# Antibody substitutions against a Stenotrophomonas transcriptional regulator

The target is a transcriptional regulator from Stenotrophomonas: MPSQLAQPSTRQRFGNRLQVARKAMGLTQQQLGTRIGLEIDVAATRINRYERGVHDPDSETAQRLAKELGLPLAYLYSDNDILAEAILTFAKLPLESQEEALSLLKSLVNRQPGDKSPE

The starting Fv, with heavy (H:) and light (L:) chains each numbered sequentially: VH: EVQLVESGGGLVQPGGSLRLSCAASGFSSENSQSHWVRQAPGKGLEWVAYIAFFGGSSSYADSVKGRFTISADTSKNTAYLQMNSLRAEDTAVYYCARNEGKEDDDDSDTSTNKMEYWGQGTLVTVSS VL: DIQMTQSPSSLSASVGDRVTITCRASQSIGNYLAWYQQKPGKAPKLLIYSASSLQSGVPSRFSGSRSGTDFTLTISSLQPEDFATYYCQQNWGKQWTFGQGTKVEIK

Backbone model:
């Protein structure tokens, strides 16, 4: 059940998304850590600390994590879950479909209530 | 409860193509991985490919790399194996196998690295 | 690729015998090894995961162990339903690999 408390921090969101993705791939923390270049004897501890939000990976480590999990880096850092899902879904599309989806999104922005609608 | 049903096997000429499907029920599509394992007549098991439904990360055995493509449709809880440039040595029974990802099993050494559930297999025959 | 060398390729045994089957990995794979049983015309069945963990519903006469890169499946007292082919399988790497199998036949 989601918490009734304050929204998770950036560090907590990153960690939660990392854990979900890792488990979905059937990887242990040790496997993930060694695949991104961590030594086997510290790999599990380092990944666990990222997942619990105790430490931030640097930007290069975050990119290695995203690449290994097949995720856009932006997904891990997204401000909210709807945006995260949109990023992940968009990234799965072939280029032609991405262009079509972007065009549709731009069209929806132009039709928002309270915006001036070009006709 | 949990079921895996393979389909799409059959007879095909060398150089031809075939698409296998593995329809699953009783799994969350977002928290599982799908594998294909094949067995040539009278031979042992050969792991072929894997895909994670979340994110779409995939991996292939060297014997099929460049010819086979694994994909997944999360809305249908179904994995696919597109087989192109088929050869006689691809003749085998193709099994779909899956592991049910458990949310609270993050500290377990290798507990999620198993093929727990298997379909009954679908026969692919590549012959002139 | 990580190669799994399984031995013996076949063996004959009597009901009640203690049976051991070994696998050697071509490199360190930790405990990332599983054992499967397959009967003719059937899909494989998982017996052991994580080198030594018994899968739910599998009889306790099956056990697995590791020494370095050497792995052993033991059947402490062979039963009639245990005549089958057994496979080890590593799952440390991005590519998973099976051993070539061990056929256990009735003597």
């Amino acid at each position: 059940m989601p918490s009734q408390l304050a929204q998770p921090s950036t560090r907590q969101r990153f960690g939660n998304r990392l854990q979900v993705a890792r488990k979905a791939m059937g990887l242990t923390q040790q496997q993930l850590g060694t695949r991104i270049g961590l030594e086997i004897d510290v790999a599990a501890t380092r990944i666990n600390r990222y997942e619990r939000g105790v430490h931030d990976p640097d930007s290069e480590t975050a990119q290695r994590l995203a690449k290994e999990l097949g995720l856009p880096l932006a997904y891990l850092y997204s401000d909210n879950d709807i945006l995260a899902e949109a990023i992940l879904t968009f990234a799965k599309l072939p280029l032609e479909s991405q262009e079509e989806a972007l065009s549709l999104l731009k069209s929806l922005v132009n039709r928002q209530p309270g915006d001036k609608s070009p006709e | 409860e949990v079921q895996l049903v393979e389909s799409g096997g059959g007879l095909v000429q060398p150089g031809g193509s075939l698409r296998l499907s593995c329809a699953a029920s009783g799994f969350s599509s977002e928290n599982s991985q799908s594998h294909w394992v094949r067995q040539a007549p009278g031979k042992g098991l050969e792991w072929v490919a894997y895909i994670a439904f979340f994110g779409g990360s995939s991996s292939y055995a060297d014997s099929v790399k460049g010819r086979f493509t694994i994909s997944a449709d999360t809305s249908k809880n179904t994995a696919y194996l597109q087989m192109n440039s088929l050869r006689a040595e691809d003749t085998a029974v193709y099994y779909c196998a899956r592991n049910e990802g458990k949310e609270d099993d993050d500290d377990s050494d290798t507990s999620t690295n198993k093929m727990e559930y298997w379909g009954q297999g679908t026969l692919v025959t590549v012959s002139s | 690729d990580i190669q799994m060398t399984q031995s013996p390729s076949s063996l004959s045994a009597s009901v009640g015998d203690r049976v051991t089957i070994t696998c050697r990995a071509s490199q360190s794979i930790g405990n990332y090894l599983a054992w499967y049983q397959q009967k003719p015309g059937k899909a494989p069945k998982l017996l052991i995961y994580s080198a030594s963990s018994l899968q739910s519903g599998v009889p306790s006469r099956f056990s697995g162990s590791r020494s370095g890169t050497d792995f052993t499946l033991t059947i402490s007292s062979l039963q009639p339903e245990d005549f089958a082919t057994y496979y080890c399988q590593q799952n440390w790497g991005k590519q998973w690999t099976f051993g070539q199998g061990t056929k256990v036949e009735i003597k």

All structures and binding outcomes here come from computation, not measurement.

## Design 1

H:Gly55→Asn replaces a CDR-H2 glycine that only grazes the target's Gly70, Leu71 and Lys92 (target residues carry no prefix). Predicted binding is greatly improved, and this becomes the template. The asparagine hydrogen-bonds to the Leu69 backbone, probably anchoring the loop where glycine offered no side chain.

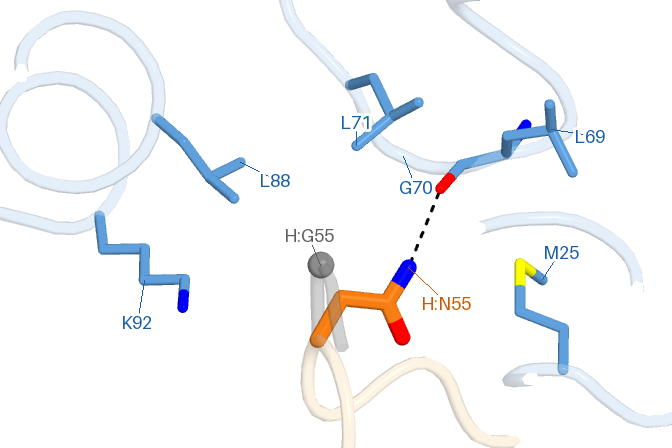
H:Gly55→Asn near Leu69, Gly70 and Leu71, with the old side chain gray, the new one orange and target residues blue. The close-ups each come from a single predicted structure, whose polar contacts are dashed; some don't hold up in repeat predictions, and the text doesn't count them.

## Design 2

H:Ser32→Asp, H:Asp109→Glu and H:Thr112→Ile alter marginal contacts, while L:Tyr32→Asp removes a residue that hydrogen-bonds to Thr28 and Gln30 and packs against both and Gln31. The design ranks far lower. H:Ile112 packs on Lys23 and Gly26, but L:Asp32 reaches only Gln31. Losing the tyrosine's reach is a plausible cause, though it is not isolated.

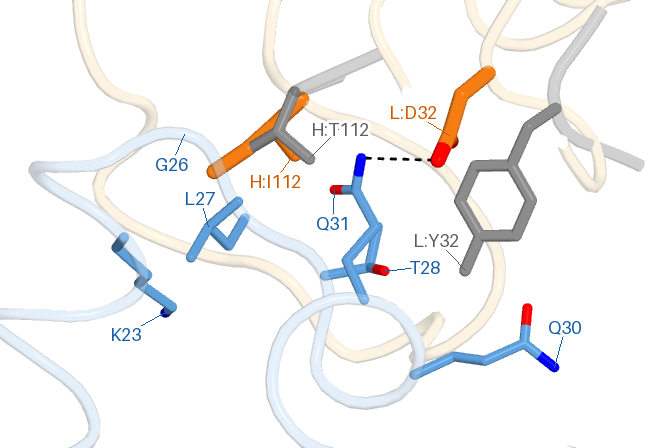
L:Tyr32→Asp and H:Thr112→Ile with Lys23, Gly26, Thr28, Gln30 and Gln31.

## Design 3

H:Ser32→Thr, H:Asp106→Ser and H:Asp107→Glu change residues with little or no target contact. L:Gly93→Asp replaces a glycine whose backbone bonds to Arg35. Predicted binding is essentially unchanged, so the template stays. H:Glu107 now lies against Gln29, while L:Asp93 loses the Arg35 bond without forming a salt bridge. Gain and loss may cancel.

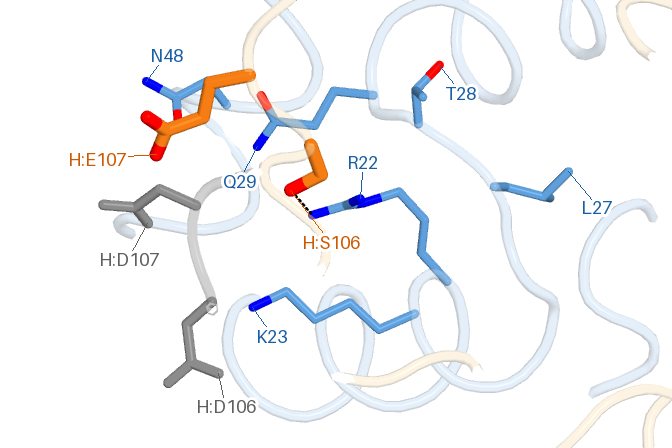
H:Asp107→Glu and H:Asp106→Ser near Lys23 and Gln29, with the old binder laid onto the new pose.

## Design 4

H:Asn31→Tyr, H:Ser34→Ala, H:Asn55→Thr and H:Ser108→Asp come together. H:Asn55 holds the Leu69 bond, H:Asn31 brushes Ala24, and neither serine has a steady contact. The set is predicted to strengthen binding, and all four enter the template.

H:Tyr31 covers Val20 and Ala24, and H:Thr55 trades the bond for packing on Met25 and Leu71. Nearby, H:Phe54 gains contact with Val20 and Tyr75, and the H:Phe53 backbone bonds to Lys92. H:Asp108 is peripheral and H:Ala34 stays out of contact. Fuller burial of this hydrophobic patch probably helps, but no single substitution can take the credit.

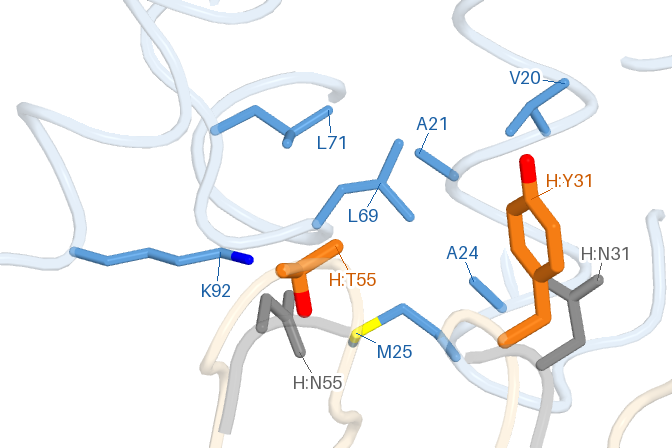
H:Asn55→Thr and H:Asn31→Tyr with Val20, Ala24, Met25 and Leu71.

## Design 5

H:Gln33→Arg, H:Tyr50→Phe and H:Ala52→Leu surround Met25: the glutamine and alanine pack on it, the tyrosine bonds to its backbone, and the glutamine also bonds to Ala24's. L:Tyr32→Arg replaces the partner of Thr28 and Gln30. By the model, this design is much less likely to bind.

H:Arg33 and L:Arg32 find other hydrogen bonds, but the original ones disappear, as does H:Thr55's packing on Met25. The larger H:Arg33 and H:Leu52 may crowd that site.

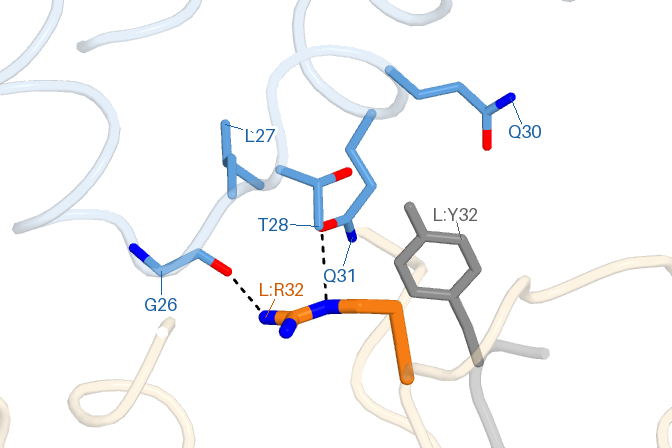
L:Tyr32→Arg beside Gly26, Thr28, Gln30 and Gln31.

## Design 6

H:Tyr31→Gly removes the ring over Val20 and Ala24, and H:Tyr50→Lys the hydroxyl bonded to Met25. H:Ser57→Val replaces a residue touching Met25 and bonding to the Leu69 backbone, and H:Thr110→Ser one that skims Thr28. The design ranks about level with the template and is not kept. Of the new residues, only H:Val57 packs on the target, at Met25. The contacts do not explain why the losses cost so little, but neither tyrosine appears indispensable.

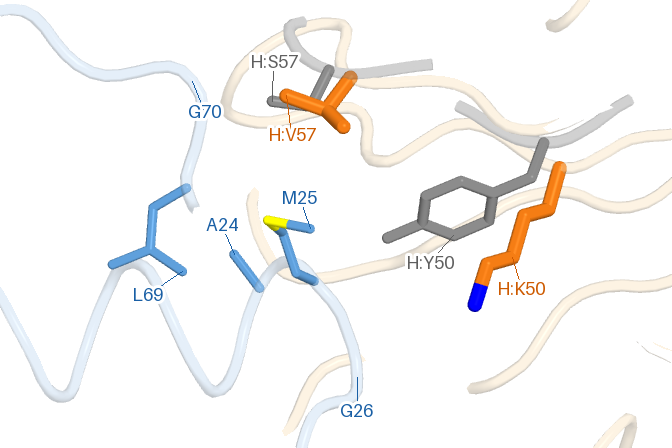
H:Ser57→Val and H:Tyr50→Lys around Met25 and Leu69.

## Design 7

H:Tyr31→Ile and H:Ser57→Asn revisit the contacts with Val20, Ala24, Met25 and Leu69. H:Asp108→Leu and H:Thr112→Glu change CDR-H3 residues lightly touching the Gln29 region and Gly26, respectively. Predicted binding is sharply reduced.

H:Ile31 and H:Glu112 have no steady contact, H:Asn57 bonds to the Glu68 backbone, and H:Leu108 rests on Gln29. Since glycine at H:31 was tolerated, likelier causes are lost Met25 packing at H:57 or a hydrophobic H:108 in polar surroundings.

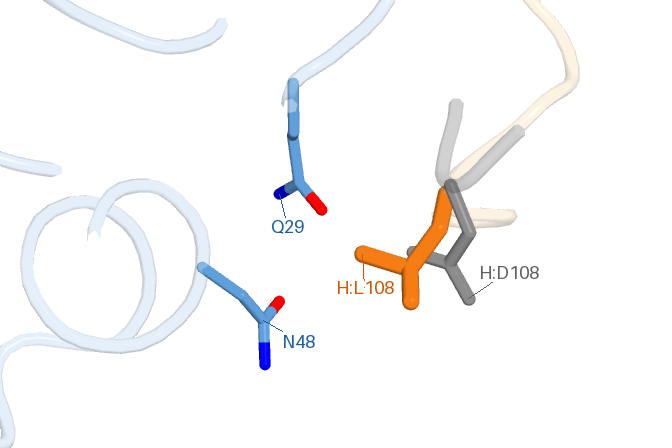
H:Asp108→Leu with Gln29 and Asn48.

## Design 8

H:Tyr31→Gln, H:Ser57→Leu and H:Asp108→Phe alter three of the same sites. They come with L:Lys94→Ser, which removes packing on Arg35 and a salt bridge to Glu68. Together they are predicted to destabilize the complex substantially.

H:Leu57 packs on Met25 and Gly70, and H:Phe108 on Ala44, Thr45 and Asn48, while H:Gln31 and L:Ser94 scarcely reach the target. The extra packing apparently cannot offset the losses, among which the salt bridge is a reasonable suspect.

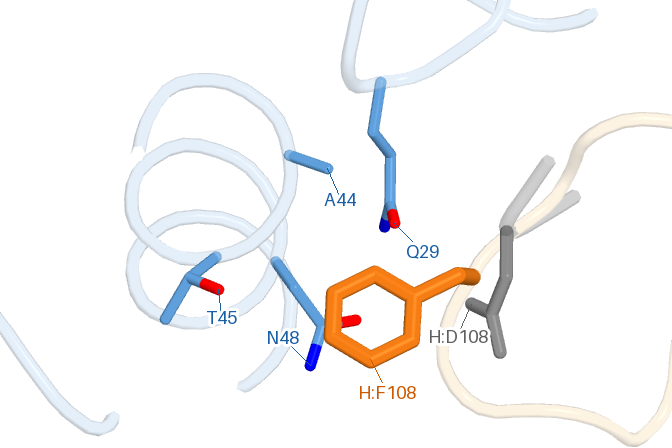
H:Asp108→Phe beside Ala44, Thr45 and Asn48.

## Design 9

H:Ala52→Asn changes a Met25 contact, and H:Glu103→Pro and H:Asp108→Val change slight contacts near Lys23 and Gln29. L:Tyr32→Phe deletes the hydroxyl serving Thr28 and Gln30. This combination ranks far below the template.

L:Phe32 keeps its packing but loses the hydrogen bonds. H:Pro103 meets Lys23, and H:Asn52 bonds to the Ala24 backbone, while H:Gln33 and H:Tyr50 lose their Met25 contacts. The missing hydroxyl, crowding at H:52 and the lost charge at H:108 could each contribute.

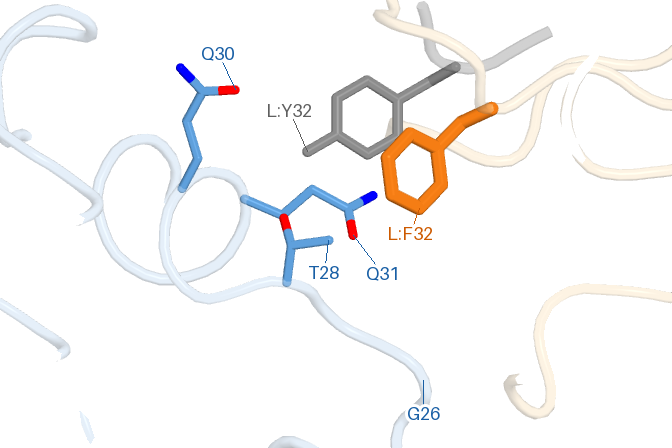
L:Tyr32→Phe with Thr28, Gln30 and Gln31.

## Design 10

L:Trp92→His acts alone on a CDR-L3 residue that packs on Gln31 and Thr34 and bonds through its backbone to Gln31 and Arg35. It is predicted to weaken binding greatly. Histidine hardly reaches the target, and L:Lys94 loses its packing on Arg35. The broad indole probably seats the whole loop against this helix.

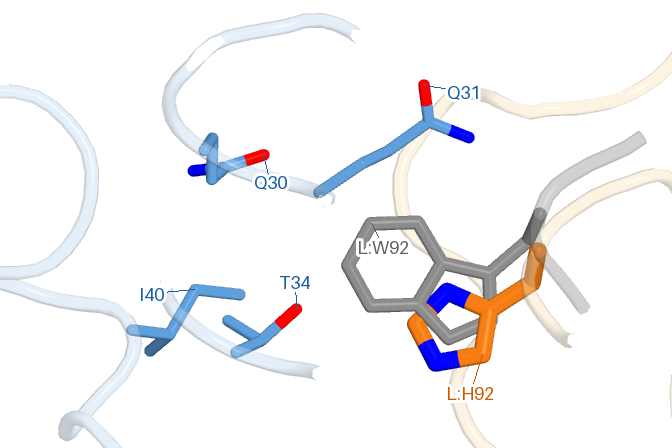
L:Trp92→His facing Gln30, Gln31, Thr34 and Ile40.

## Design 11

H:Glu103→Leu replaces a CDR-H3 glutamate that just brushes Lys23. Predicted binding is improved, and the leucine joins the template. It packs on Val20 and Lys23, and its backbone bonds to Lys23. Despite the lysine's charge, this spot seems to favor a nonpolar partner, presumably for the valine and the lysine's aliphatic stem.

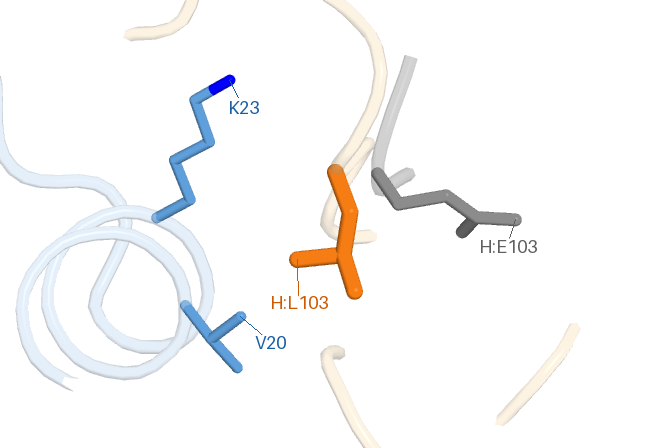
H:Glu103→Leu against Val20 and Lys23.

## Design 12

H:Phe53→Trp enlarges a residue whose contact is a backbone bond to Lys92. The design ranks lower. That bond is lost and the indole gains no packing, suggesting that the extra bulk shifts the loop.

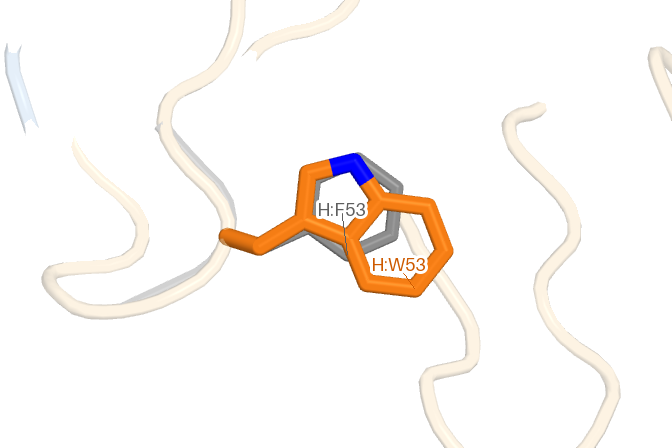
H:Phe53→Trp, with no target residue close enough to draw.

## Design 13

H:Asn113→Pro replaces a CDR-H3 residue resting on Gly26. The ranking holds about steady, and the template is retained. Proline packs on Gln31 instead, apparently an even exchange.

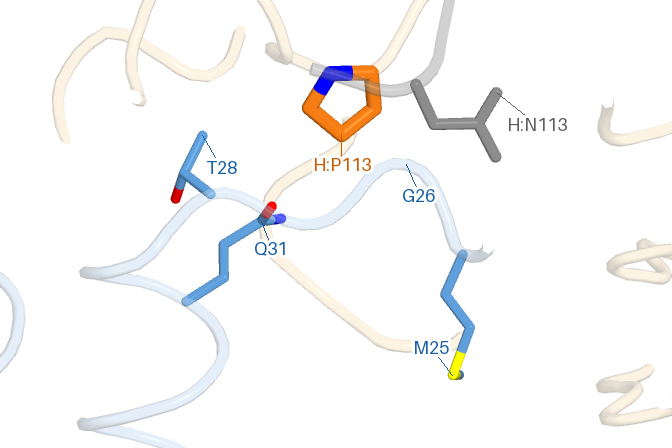
H:Asn113→Pro near Gly26 and Gln31.

## Design 14

H:Ser32→Phe puts a ring where serine only skims Ala24. The model makes this design less likely to bind. The ring adds no packing, and H:Leu103 loses its backbone bond to Lys23. Threonine was tolerated here in Design 3, so the larger residue may disturb the neighboring loop.

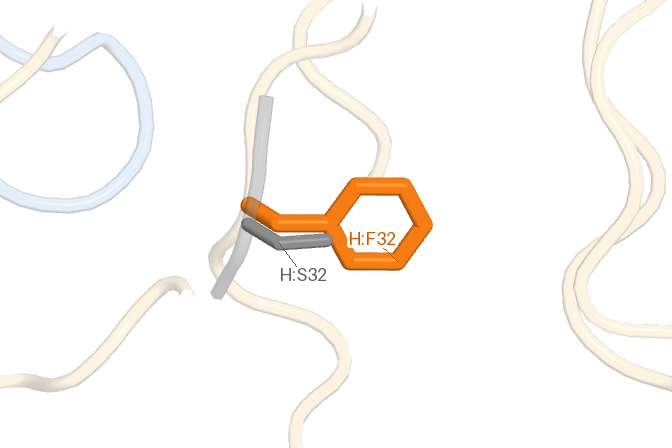
H:Ser32→Phe, with no target residue near enough to show.

## Design 15

H:Phe54→Gly removes a ring packed among Val20, Ala21, Ala24, Tyr75 and Leu88. Predicted binding is severely reduced. Glycine keeps the position's backbone bond to Lys92, but the side-chain packing vanishes and H:Gln33 and H:Phe53 also lose contacts. The ring is probably a hydrophobic anchor that positions its neighbors.

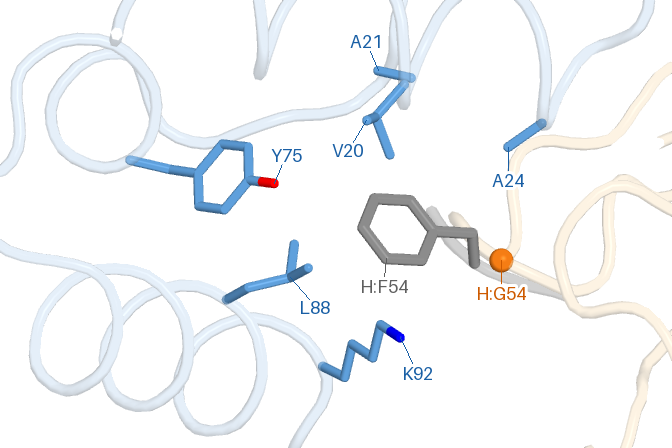
H:Phe54→Gly among Val20, Ala21, Ala24, Tyr75 and Leu88.

## What the predictions favor

Design 11 is the overall best, ranking far above the start with a confidently predicted interface. It carries H:Asn31→Tyr, H:Ser34→Ala, H:Gly55→Thr, H:Glu103→Leu and H:Ser108→Asp.

Its sequence is: VH: EVQLVESGGGLVQPGGSLRLSCAASGFSSEYSQAHWVRQAPGKGLEWVAYIAFFTGSSSYADSVKGRFTISADTSKNTAYLQMNSLRAEDTAVYYCARNEGKLDDDDDDTSTNKMEYWGQGTLVTVSS VL: DIQMTQSPSSLSASVGDRVTITCRASQSIGNYLAWYQQKPGKAPKLLIYSASSLQSGVPSRFSGSRSGTDFTLTISSLQPEDFATYYCQQNWGKQWTFGQGTKVEIK

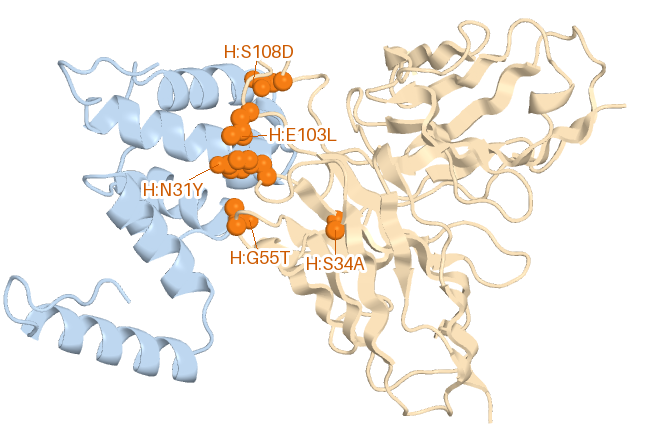
The final complex, with the target pale blue, the binder pale orange and side chains that differ from the start as orange spheres.

On the heavy chain, the predictions favor covering the hydrophobic patch around Val20, Ala24 and Met25, with an aromatic anchor at H:54 and leucine at H:103. H:55 benefits from a modest side chain that can bond or pack. H:Gln33 bonds to the Ala24 backbone, and small residues at H:52 and H:57 fit beside Met25. H:31, H:50 and H:113 appear more forgiving.

On the light chain, they favor tryptophan at L:92 against Gln31 and Thr34, tyrosine at L:32 for Thr28 and Gln30, and lysine at L:94 opposite Glu68. Only the tryptophan's role is tested in isolation.

The predictions argue against shrinking H:Phe54 or L:Trp92, and against adding bulk at H:32 or H:53. Hydrophobic residues at H:108, where aspartate forms a salt bridge with Arg22 in the final model, also look unfavorable, although they appear only alongside other substitutions.